The target is a putative quinol monooxygenase from Azovibrio restrictus.

Target sequence: MMLLWVELQARPGAGDQLADLLAGLAQQAGSEPGVLFYAVHRQQADQNALVLYELYRDRAAWETHMALPAVQAVLQQFDALLMQPPRLVFCDPLAWSGPGPLPFSR

Starting binder sequence: DMSHAELVREVRRLMREFERLMREGGSPEERRRFERELRRAIREIERRLSQGEGLSNAEFMEYIQLVVELRRMEEELRRRLQ

Structure prediction before any mutation:
Amino acid sequence: MMLLWVELQARPGAGDQLADLLAGLAQQAGSEPGVLFYAVHRQQADQNALVLYELYRDRAAWETHMALPAVQAVLQQFDALLMQPPRLVFCDPLAWSGPGPLPFSR
Amino acid sequence: DMSHAELVREVRRLMREFERLMREGGSPEERRRFERELRRAIREIERRLSQGEGLSNAEFMEYIQLVVELRRMEEELRRRLQ
Repeated sequence: MMLLWVELQARPGAGDQLADLLAGLAQQAGSEPGVLFYAVHRQQADQNALVLYELYRDRAAWETHMALPAVQAVLQQFDALLMQPPRLVFCDPLAWSGPGPLPFSR
Repeated sequence: DMSHAELVREVRRLMREFERLMREGGSPEERRRFERELRRAIREIERRLSQGEGLSNAEFMEYIQLVVELRRMEEELRRRLQ
């Protein structure tokens, strides 16, 4: 399993447009078998600051996601919508709690 | 620390070496050295992506494309080594 933590800062006035665009990515991810969980968050302290939590089966699942035309089309809009490129943090999941385990155990 | 241009040149060198290894083969030592260099390049790109600062949109998009390609090369090497 691979976690991708993504931080995005919208330009002033673009926070809702960015949120809608990323909600479309989350909907797309729901049809991808390699995407285990995909969530879009808005920071409470800054309406233009968004965070993505993306859990993939493996790195190949993330590569497949990134290659999709719908995903590439969203990336092409980032120059117009973001103050700077997204911050991408690649993580290995170590521990979690909640209703049952994640879809795959190590 | 490598500049952006230096890292891109290193990655393109690795892509050419990969093509040569796939076409001509290589010794176990050559393959292991290439794999280490490949992983090092991947980690450096991912490190720069995780910092977020100092990248232009063009550099960000290029790094995404490069890391995807390097990961595909890494998978192909593993498949061949079984």

All structures and binding changes described here come from computational prediction, not from experiment.

## Step 1: Position 46

The first mutation is E46->K, in the binder's second helix, where the glutamate forms a salt bridge with target R59 and rests against target F90. Predicted binding is essentially unchanged, and the starting design stays. The lysine loses the salt bridge but still meets F90. This suggests that the charge pair adds little, and that the hydrocarbon stem of either side chain can cover the aromatic ring.

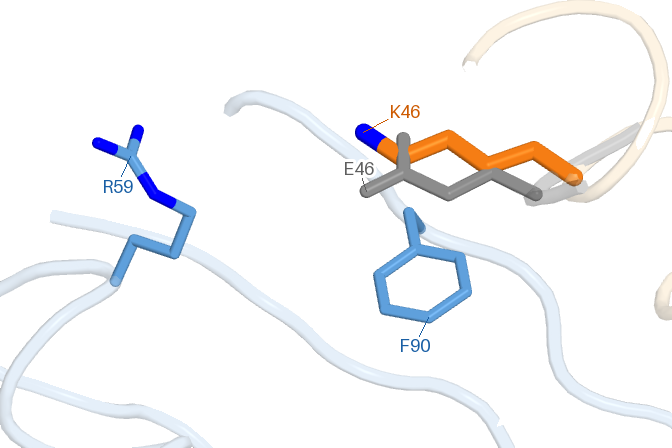
E46->K beside target R59 and F90, with the old side chain in gray, the new one in orange and target residues in blue. Dashes in these pictures mark polar contacts in a single prediction; a bond that most other predictions lack is treated as absent in the text.

## Step 2: Position 68

V68->R replaces a valine in the binder's third helix that lies against target W62 and E63. The mutation is predicted to be tolerated, but brings no gain and is not kept. The arginine still touches W62, yet loses the contact with E63 and forms no salt bridge with it. Placing opposite charges near each other does not guarantee that they pair.

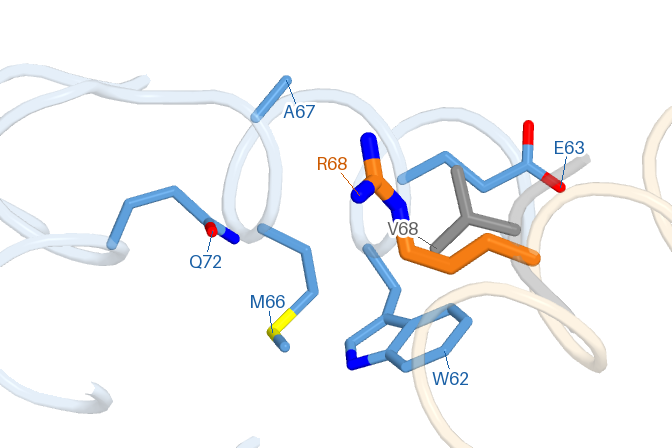
V68->R with target W62, E63, M66, A67 and Q72.

## Step 3: Positions 60 and 61

Two neighbors in the third helix change together, F60->Y and M61->A. The phenylalanine sits against target P85, P86 and L88, and the methionine against target L75. The predicted effect is strongly negative, and the calculation cannot place the binder reliably. Adding a hydroxyl to a nonpolar patch could be costly, as could removing most of the methionine side chain, but this step cannot separate the two.

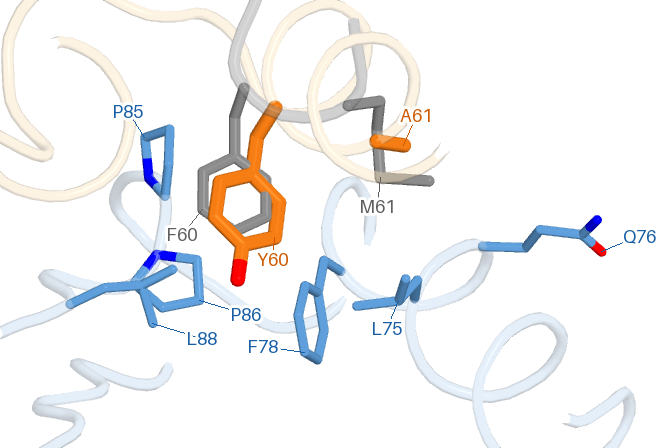
F60->Y and M61->A with target L75, Q76, F78, P85, P86 and L88.

## Step 4: Position 50

S50->Q alters a second-helix residue that meets a strand of the target. The serine's backbone hydrogen-bonds to target R87 and to the backbone of L88, and the residue also touches V89. Predicted affinity is lower, and the mutation is dropped. The modelled binding arrangement is too uncertain to show what the glutamine does, so the cause remains open.

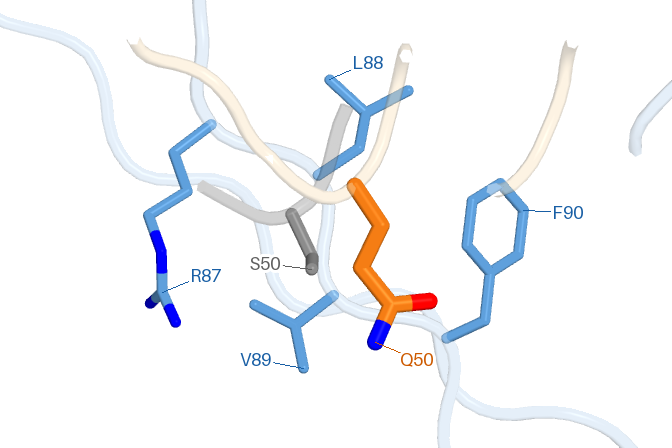
S50->Q with target R87, L88, V89 and F90.

## Step 5: Positions 67 and 72

This step combines V67->L and R72->K in the third helix. The valine contacts target W62, while the arginine only grazes target E63. The pair is favored by the calculation, and both mutations are carried forward. L67 keeps W62 and also reaches target F90, while K72 settles against E63. A longer nonpolar side chain spanning the aromatic residues is a plausible source of the gain, although neither mutation is tested alone.

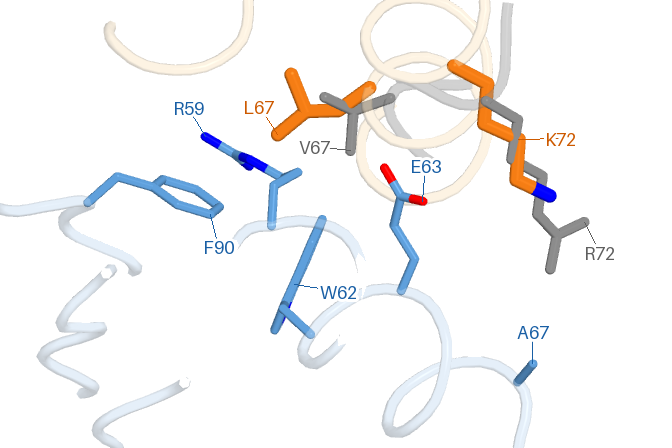
V67->L and R72->K with target R59, W62, E63, A67 and F90.

## Step 6: Positions 46 and 50

E46->D shortens the binder side chain that meets target R59 and F90, and S50->L puts a leucine where the binder's backbone bonds to target R87 and L88. Predicted binding is reduced relative to the best design so far, so neither is kept.

D46 preserves the salt bridge but leaves F90, and L50 only brushes L88 and F90. The whole binder shifts, losing the backbone hydrogen bonds at positions 49 and 50, along with the contacts of L67 with target F90 and V68 with target W62. Binder N57, M61 and I64 find new contacts, which apparently do not make up for the loosened hold on the strand.

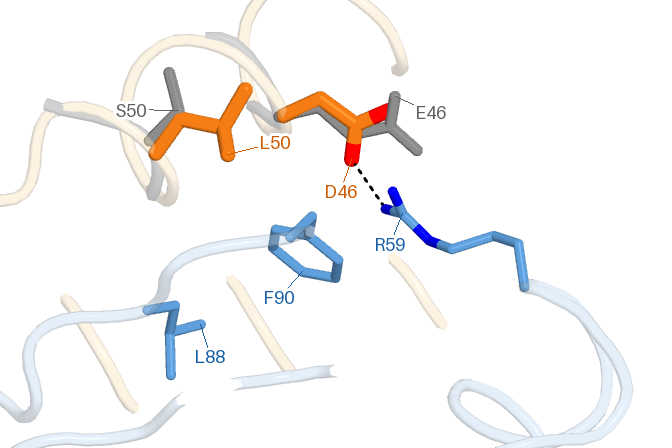
S50->L and E46->D with target R59, L88 and F90, the old binder laid onto the new pose.

## Step 7: Positions 64 and 68

Next come I64->F and V68->I, both in the third helix. The isoleucine at 64 lies just within reach of target W62, M66 and L88, and the valine contacts target W62 and E63. Together they are predicted to be severely damaging, and no dependable model of the complex emerges. Since position 68 accepts a long arginine, crowding by the rigid ring at 64 is a reasonable suspicion, though the branched isoleucine may also fit poorly.

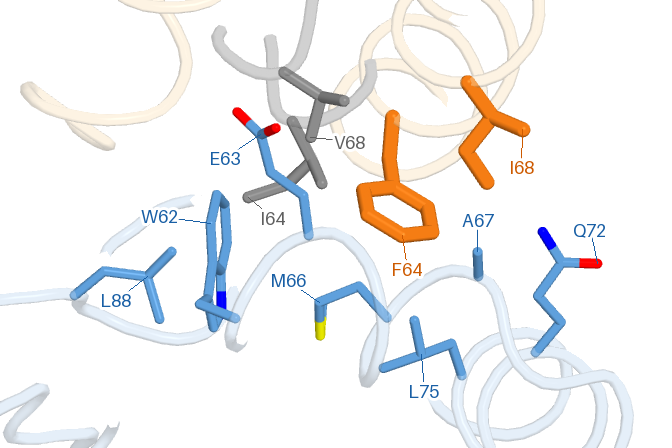
I64->F and V68->I with target W62, E63, M66, A67, Q72, L75 and L88.

## Step 8: Position 52

G52->P falls in the loop between the binder's second and third helices, where the glycine makes only faint contact with target Q84, P85 and R87. Predicted affinity is much higher, and this becomes the best design so far. The proline ring nestles against target P85, P86 and R87. It probably helps by supplying nonpolar surface where glycine has no side chain, and it may also stiffen the loop in a shape that suits the target.

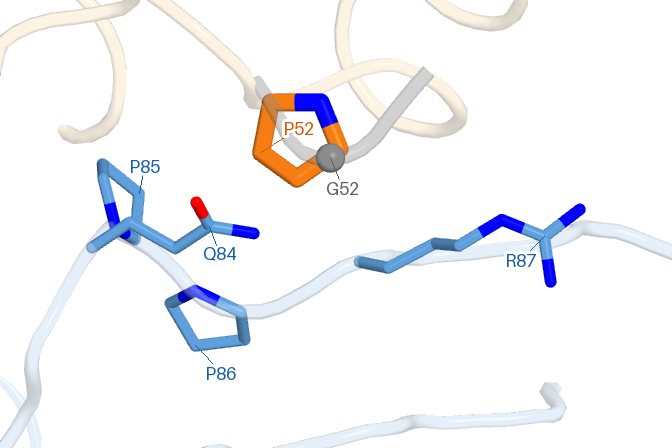
G52->P with target Q84, P85, P86 and R87.

## Step 9: Position 60

F60->W enlarges the binder's aromatic ring next to target P85, P86 and L88. The calculation shows no clear preference, and the phenylalanine stays. Tryptophan retains those contacts, extends to target L75 and hydrogen-bonds to the backbone of P86, while binder L49 moves against target L88. The site evidently has room for a larger ring, but extra contacts need not raise predicted affinity.

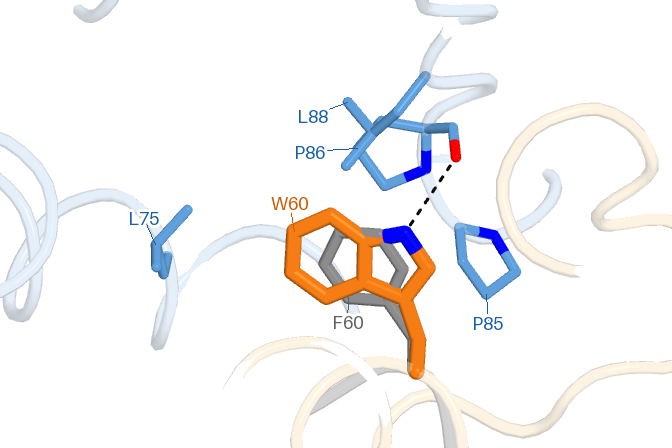
F60->W with target L75, P85, P86 and L88.

## Step 10: Position 60

F60->L puts a smaller, aliphatic side chain against the same target patch of P85, P86 and L88. The mutation is strongly disfavored by the calculation and is set aside. Leucine still touches the prolines but no longer reaches L88. Gains elsewhere, including a hydrogen bond from binder N57 to target D79 and contact between binder I64 and target L88, do not compensate. Being hydrophobic seems insufficient here, and a broad ring that spans the patch appears to matter.

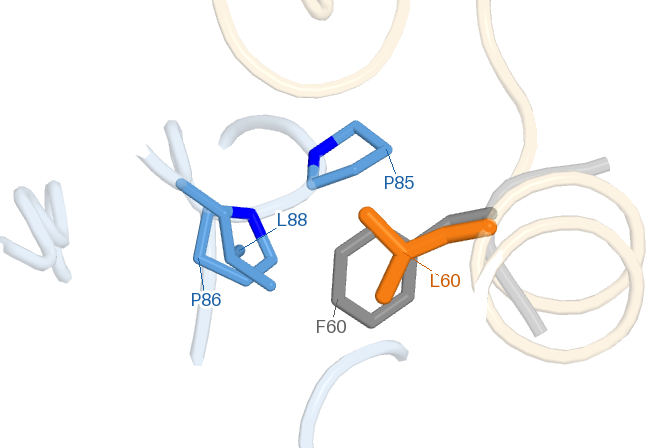
F60->L with target P85, P86 and L88.

## Step 11: Position 46

E46->K is now tried on the best design so far, in which the glutamate touches target F90 without a salt bridge to R59. The predicted effect is neutral, and E46 remains. Lysine preserves the F90 contact, supporting the idea from step 1 that the stem of this side chain matters more than its charge.

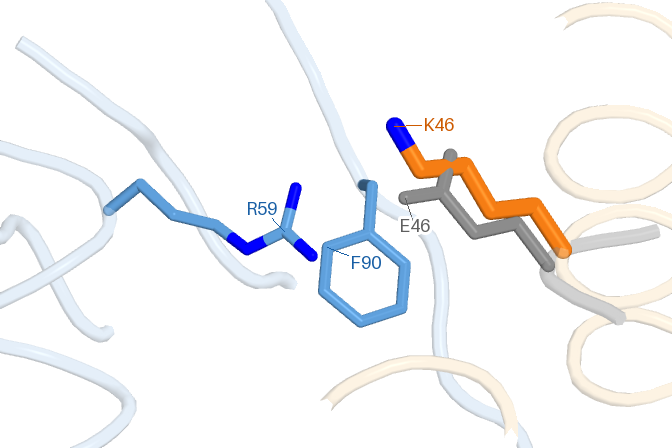
E46->K with target R59 and F90.

## Step 12: Position 55

L55->Y changes a binder loop residue that lightly brushes target P85. Predicted binding is weaker, so the leucine is retained. The tyrosine gets no better purchase on P85, and the only new contact is between binder I64 and target M66. These contacts do not explain the loss.

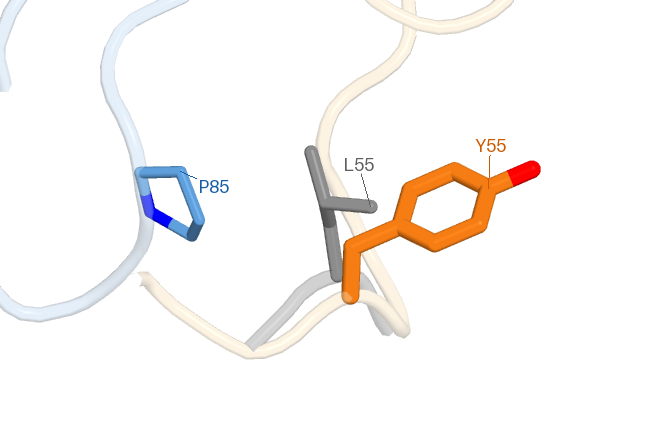
L55->Y with target P85.

## Step 13: Positions 60 and 67

F60->M and L67->Y are made together. The phenylalanine covers target P85, P86 and L88, and the leucine spans target W62 and F90. Predicted affinity falls sharply, and both are discarded.

Y67 keeps the leucine's partners, whereas M60 loses L88. Binder L49 and P52 pick up contacts, and binder E46 slips off target F90. The methionine's lost contact echoes the leucine in step 10, which points toward position 60, although the tyrosine may contribute.

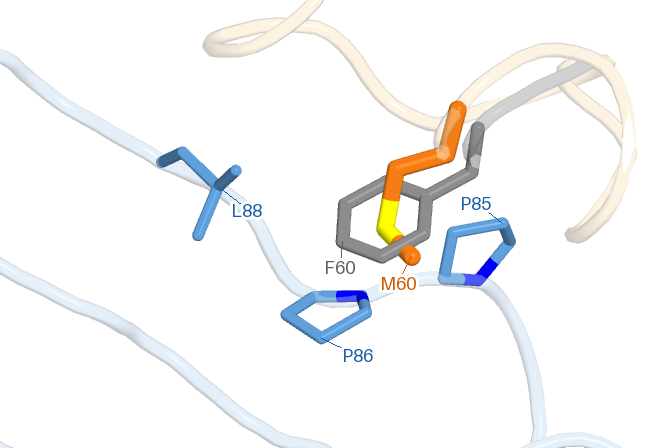
F60->M with target P85, P86 and L88.

## Step 14: Positions 46 and 57

E46->G removes the binder side chain that rests on target F90, while N57->Q lengthens a third-helix residue lying against target D79. The predicted effect is negative, and the pair is not adopted.

G46 loses F90 and scarcely reaches target L88. Q57 keeps D79 and adds a hydrogen bond to the backbone of target L75, while binder E75 gains a salt bridge with target R59 and binder K72 meets target E63. Losing the F90 contact, as also happens with aspartate in step 6, may be the cost, as may glycine's tendency to weaken helices. Neither mutation is isolated, however.

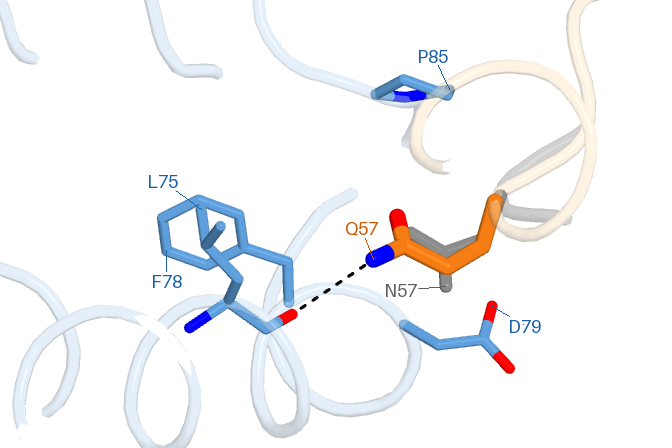
N57->Q with target L75, F78, D79 and P85.

## Step 15: Position 50

S50->E introduces a negative charge where the binder's backbone hydrogen-bonds to target R87 and L88. Predicted binding stays about level, and the serine is kept. Glutamate holds the R87 bond and touches target V89, but loses the L88 bond. New contacts from binder L49, N57 and M61 may offset that loss. Because glutamate is about as large as glutamine, size alone cannot explain the result of step 4.

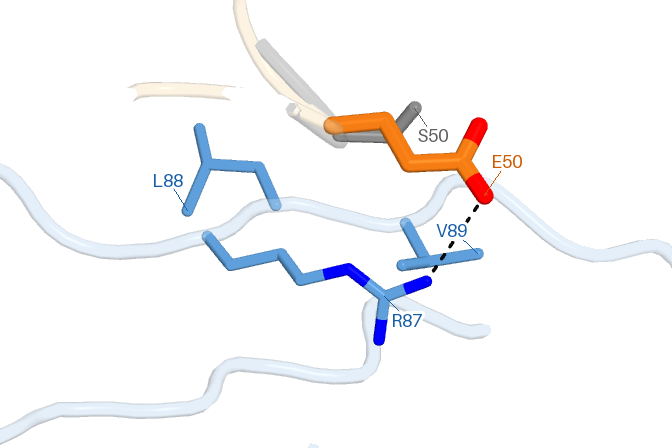
S50->E with target R87, L88 and V89.

## Step 16: Position 56

S56->E alters a binder loop residue that has only marginal contact with target P85. It is predicted to be tolerated, without a benefit that would carry it forward. The glutamate stays just as remote, so it probably faces mostly solvent and has little bearing on the interface.

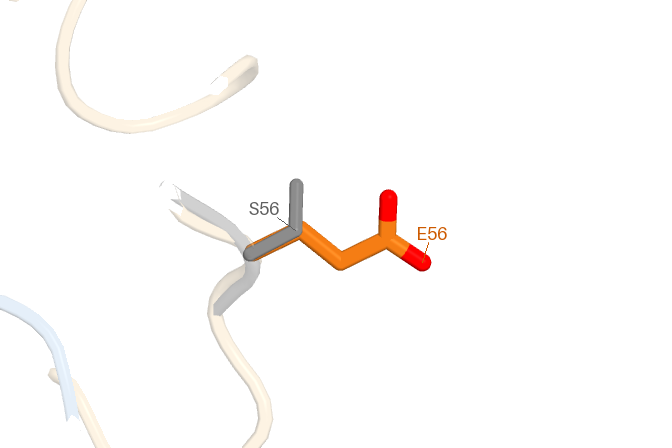
S56->E, with no target residue close enough to be drawn.

## Step 17: Position 71

R71->S replaces a third-helix arginine that lies against target R59, an arrangement that brings positive charges close together. This mutation is predicted to be advantageous and joins the best design so far. Serine stays in contact with R59 and forms a hydrogen bond to it. The likely reason for the gain is that a small, neutral side chain removes the repulsion while offering the target's arginine a polar partner.

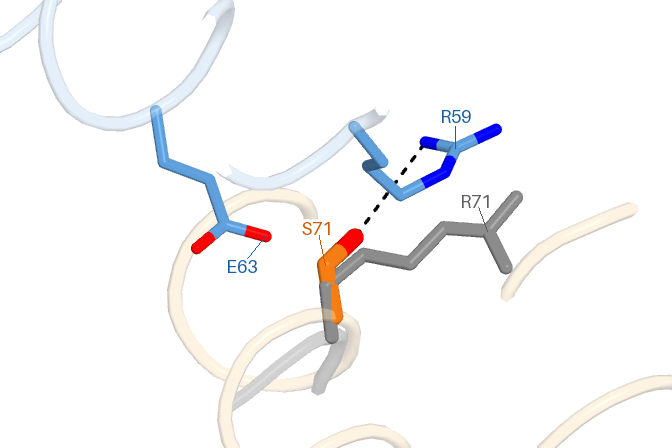
R71->S with target R59 and E63.

## Step 18: Positions 60 and 75

F60->W is paired with E75->R, further along the binder's third helix. The phenylalanine contacts target P85, P86 and L88, while the glutamate touches target A60 and sits near the like-charged target E63. Predicted binding is about the same, and neither mutation is kept.

W60 adds contacts with target L75 and F78 and a hydrogen bond to the P86 backbone. R75 keeps A60 and forms a salt bridge with E63. The contacts do not explain the lack of gain, though a salt bridge at an exposed edge often contributes little because water competes for both charges.

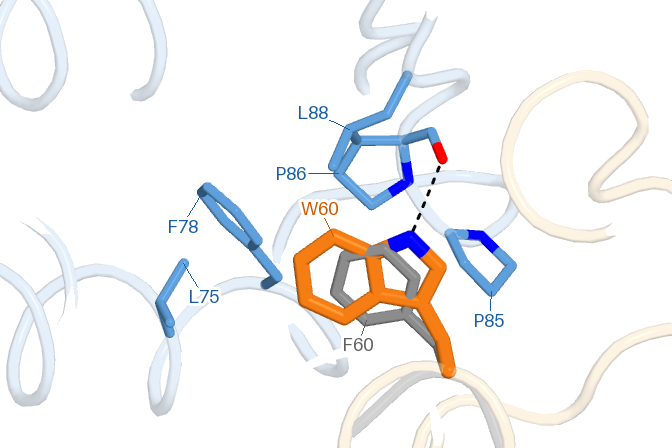
F60->W with target L75, F78, P85, P86 and L88.

## What the predictions favor

The best design overall is the one from step 17, carrying G52->P, V67->L, R71->S and R72->K. Its interface is modelled with confidence, and its predicted binding is much better than that of the starting design.

Final binder sequence: DMSHAELVREVRRLMREFERLMREGGSPEERRRFERELRRAIREIERRLSQPEGLSNAEFMEYIQLLVELSKMEEELRRRLQ

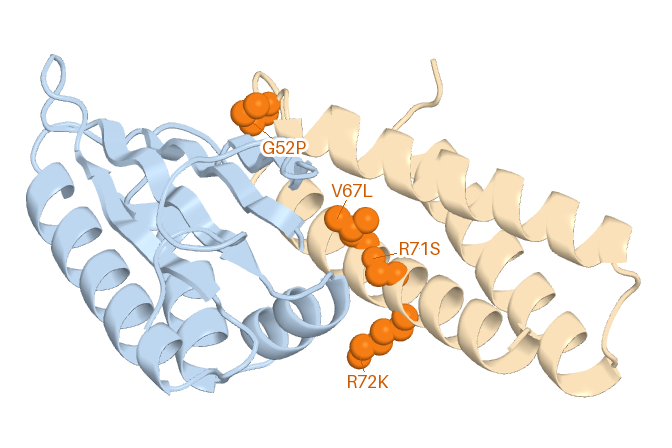
The final complex, with the target in pale blue, the binder in pale orange and the side chains that differ from the start as orange spheres.

The predictions favor a binder that covers the target's nonpolar patch at P85, P86 and L88. Proline at binder position 52 gives the largest predicted gain, and position 60 does best with phenylalanine or tryptophan. Nearby, binder L49 and S50 hold the target's strand through backbone hydrogen bonds, with glutamate also tolerated at 50.

Around target W62 and F90, the favored design has leucine at binder position 67, introduced together with lysine at 72. Position 46 appears to need a side chain long enough to reach F90, with either charge accepted. Facing target R59, position 71 prefers a small, neutral hydrogen-bonding residue to arginine.

The calculations argue against leucine at binder position 60, glutamine at 50 and tyrosine at 55. They also disfavor the combinations F60->Y with M61->A, I64->F with V68->I, F60->M with L67->Y, E46->D with S50->L, and E46->G with N57->Q, where the individual effects are unresolved. Overall, this target is predicted to reward well-fitted nonpolar contact and relief of the repulsion at R59 more than added salt bridges.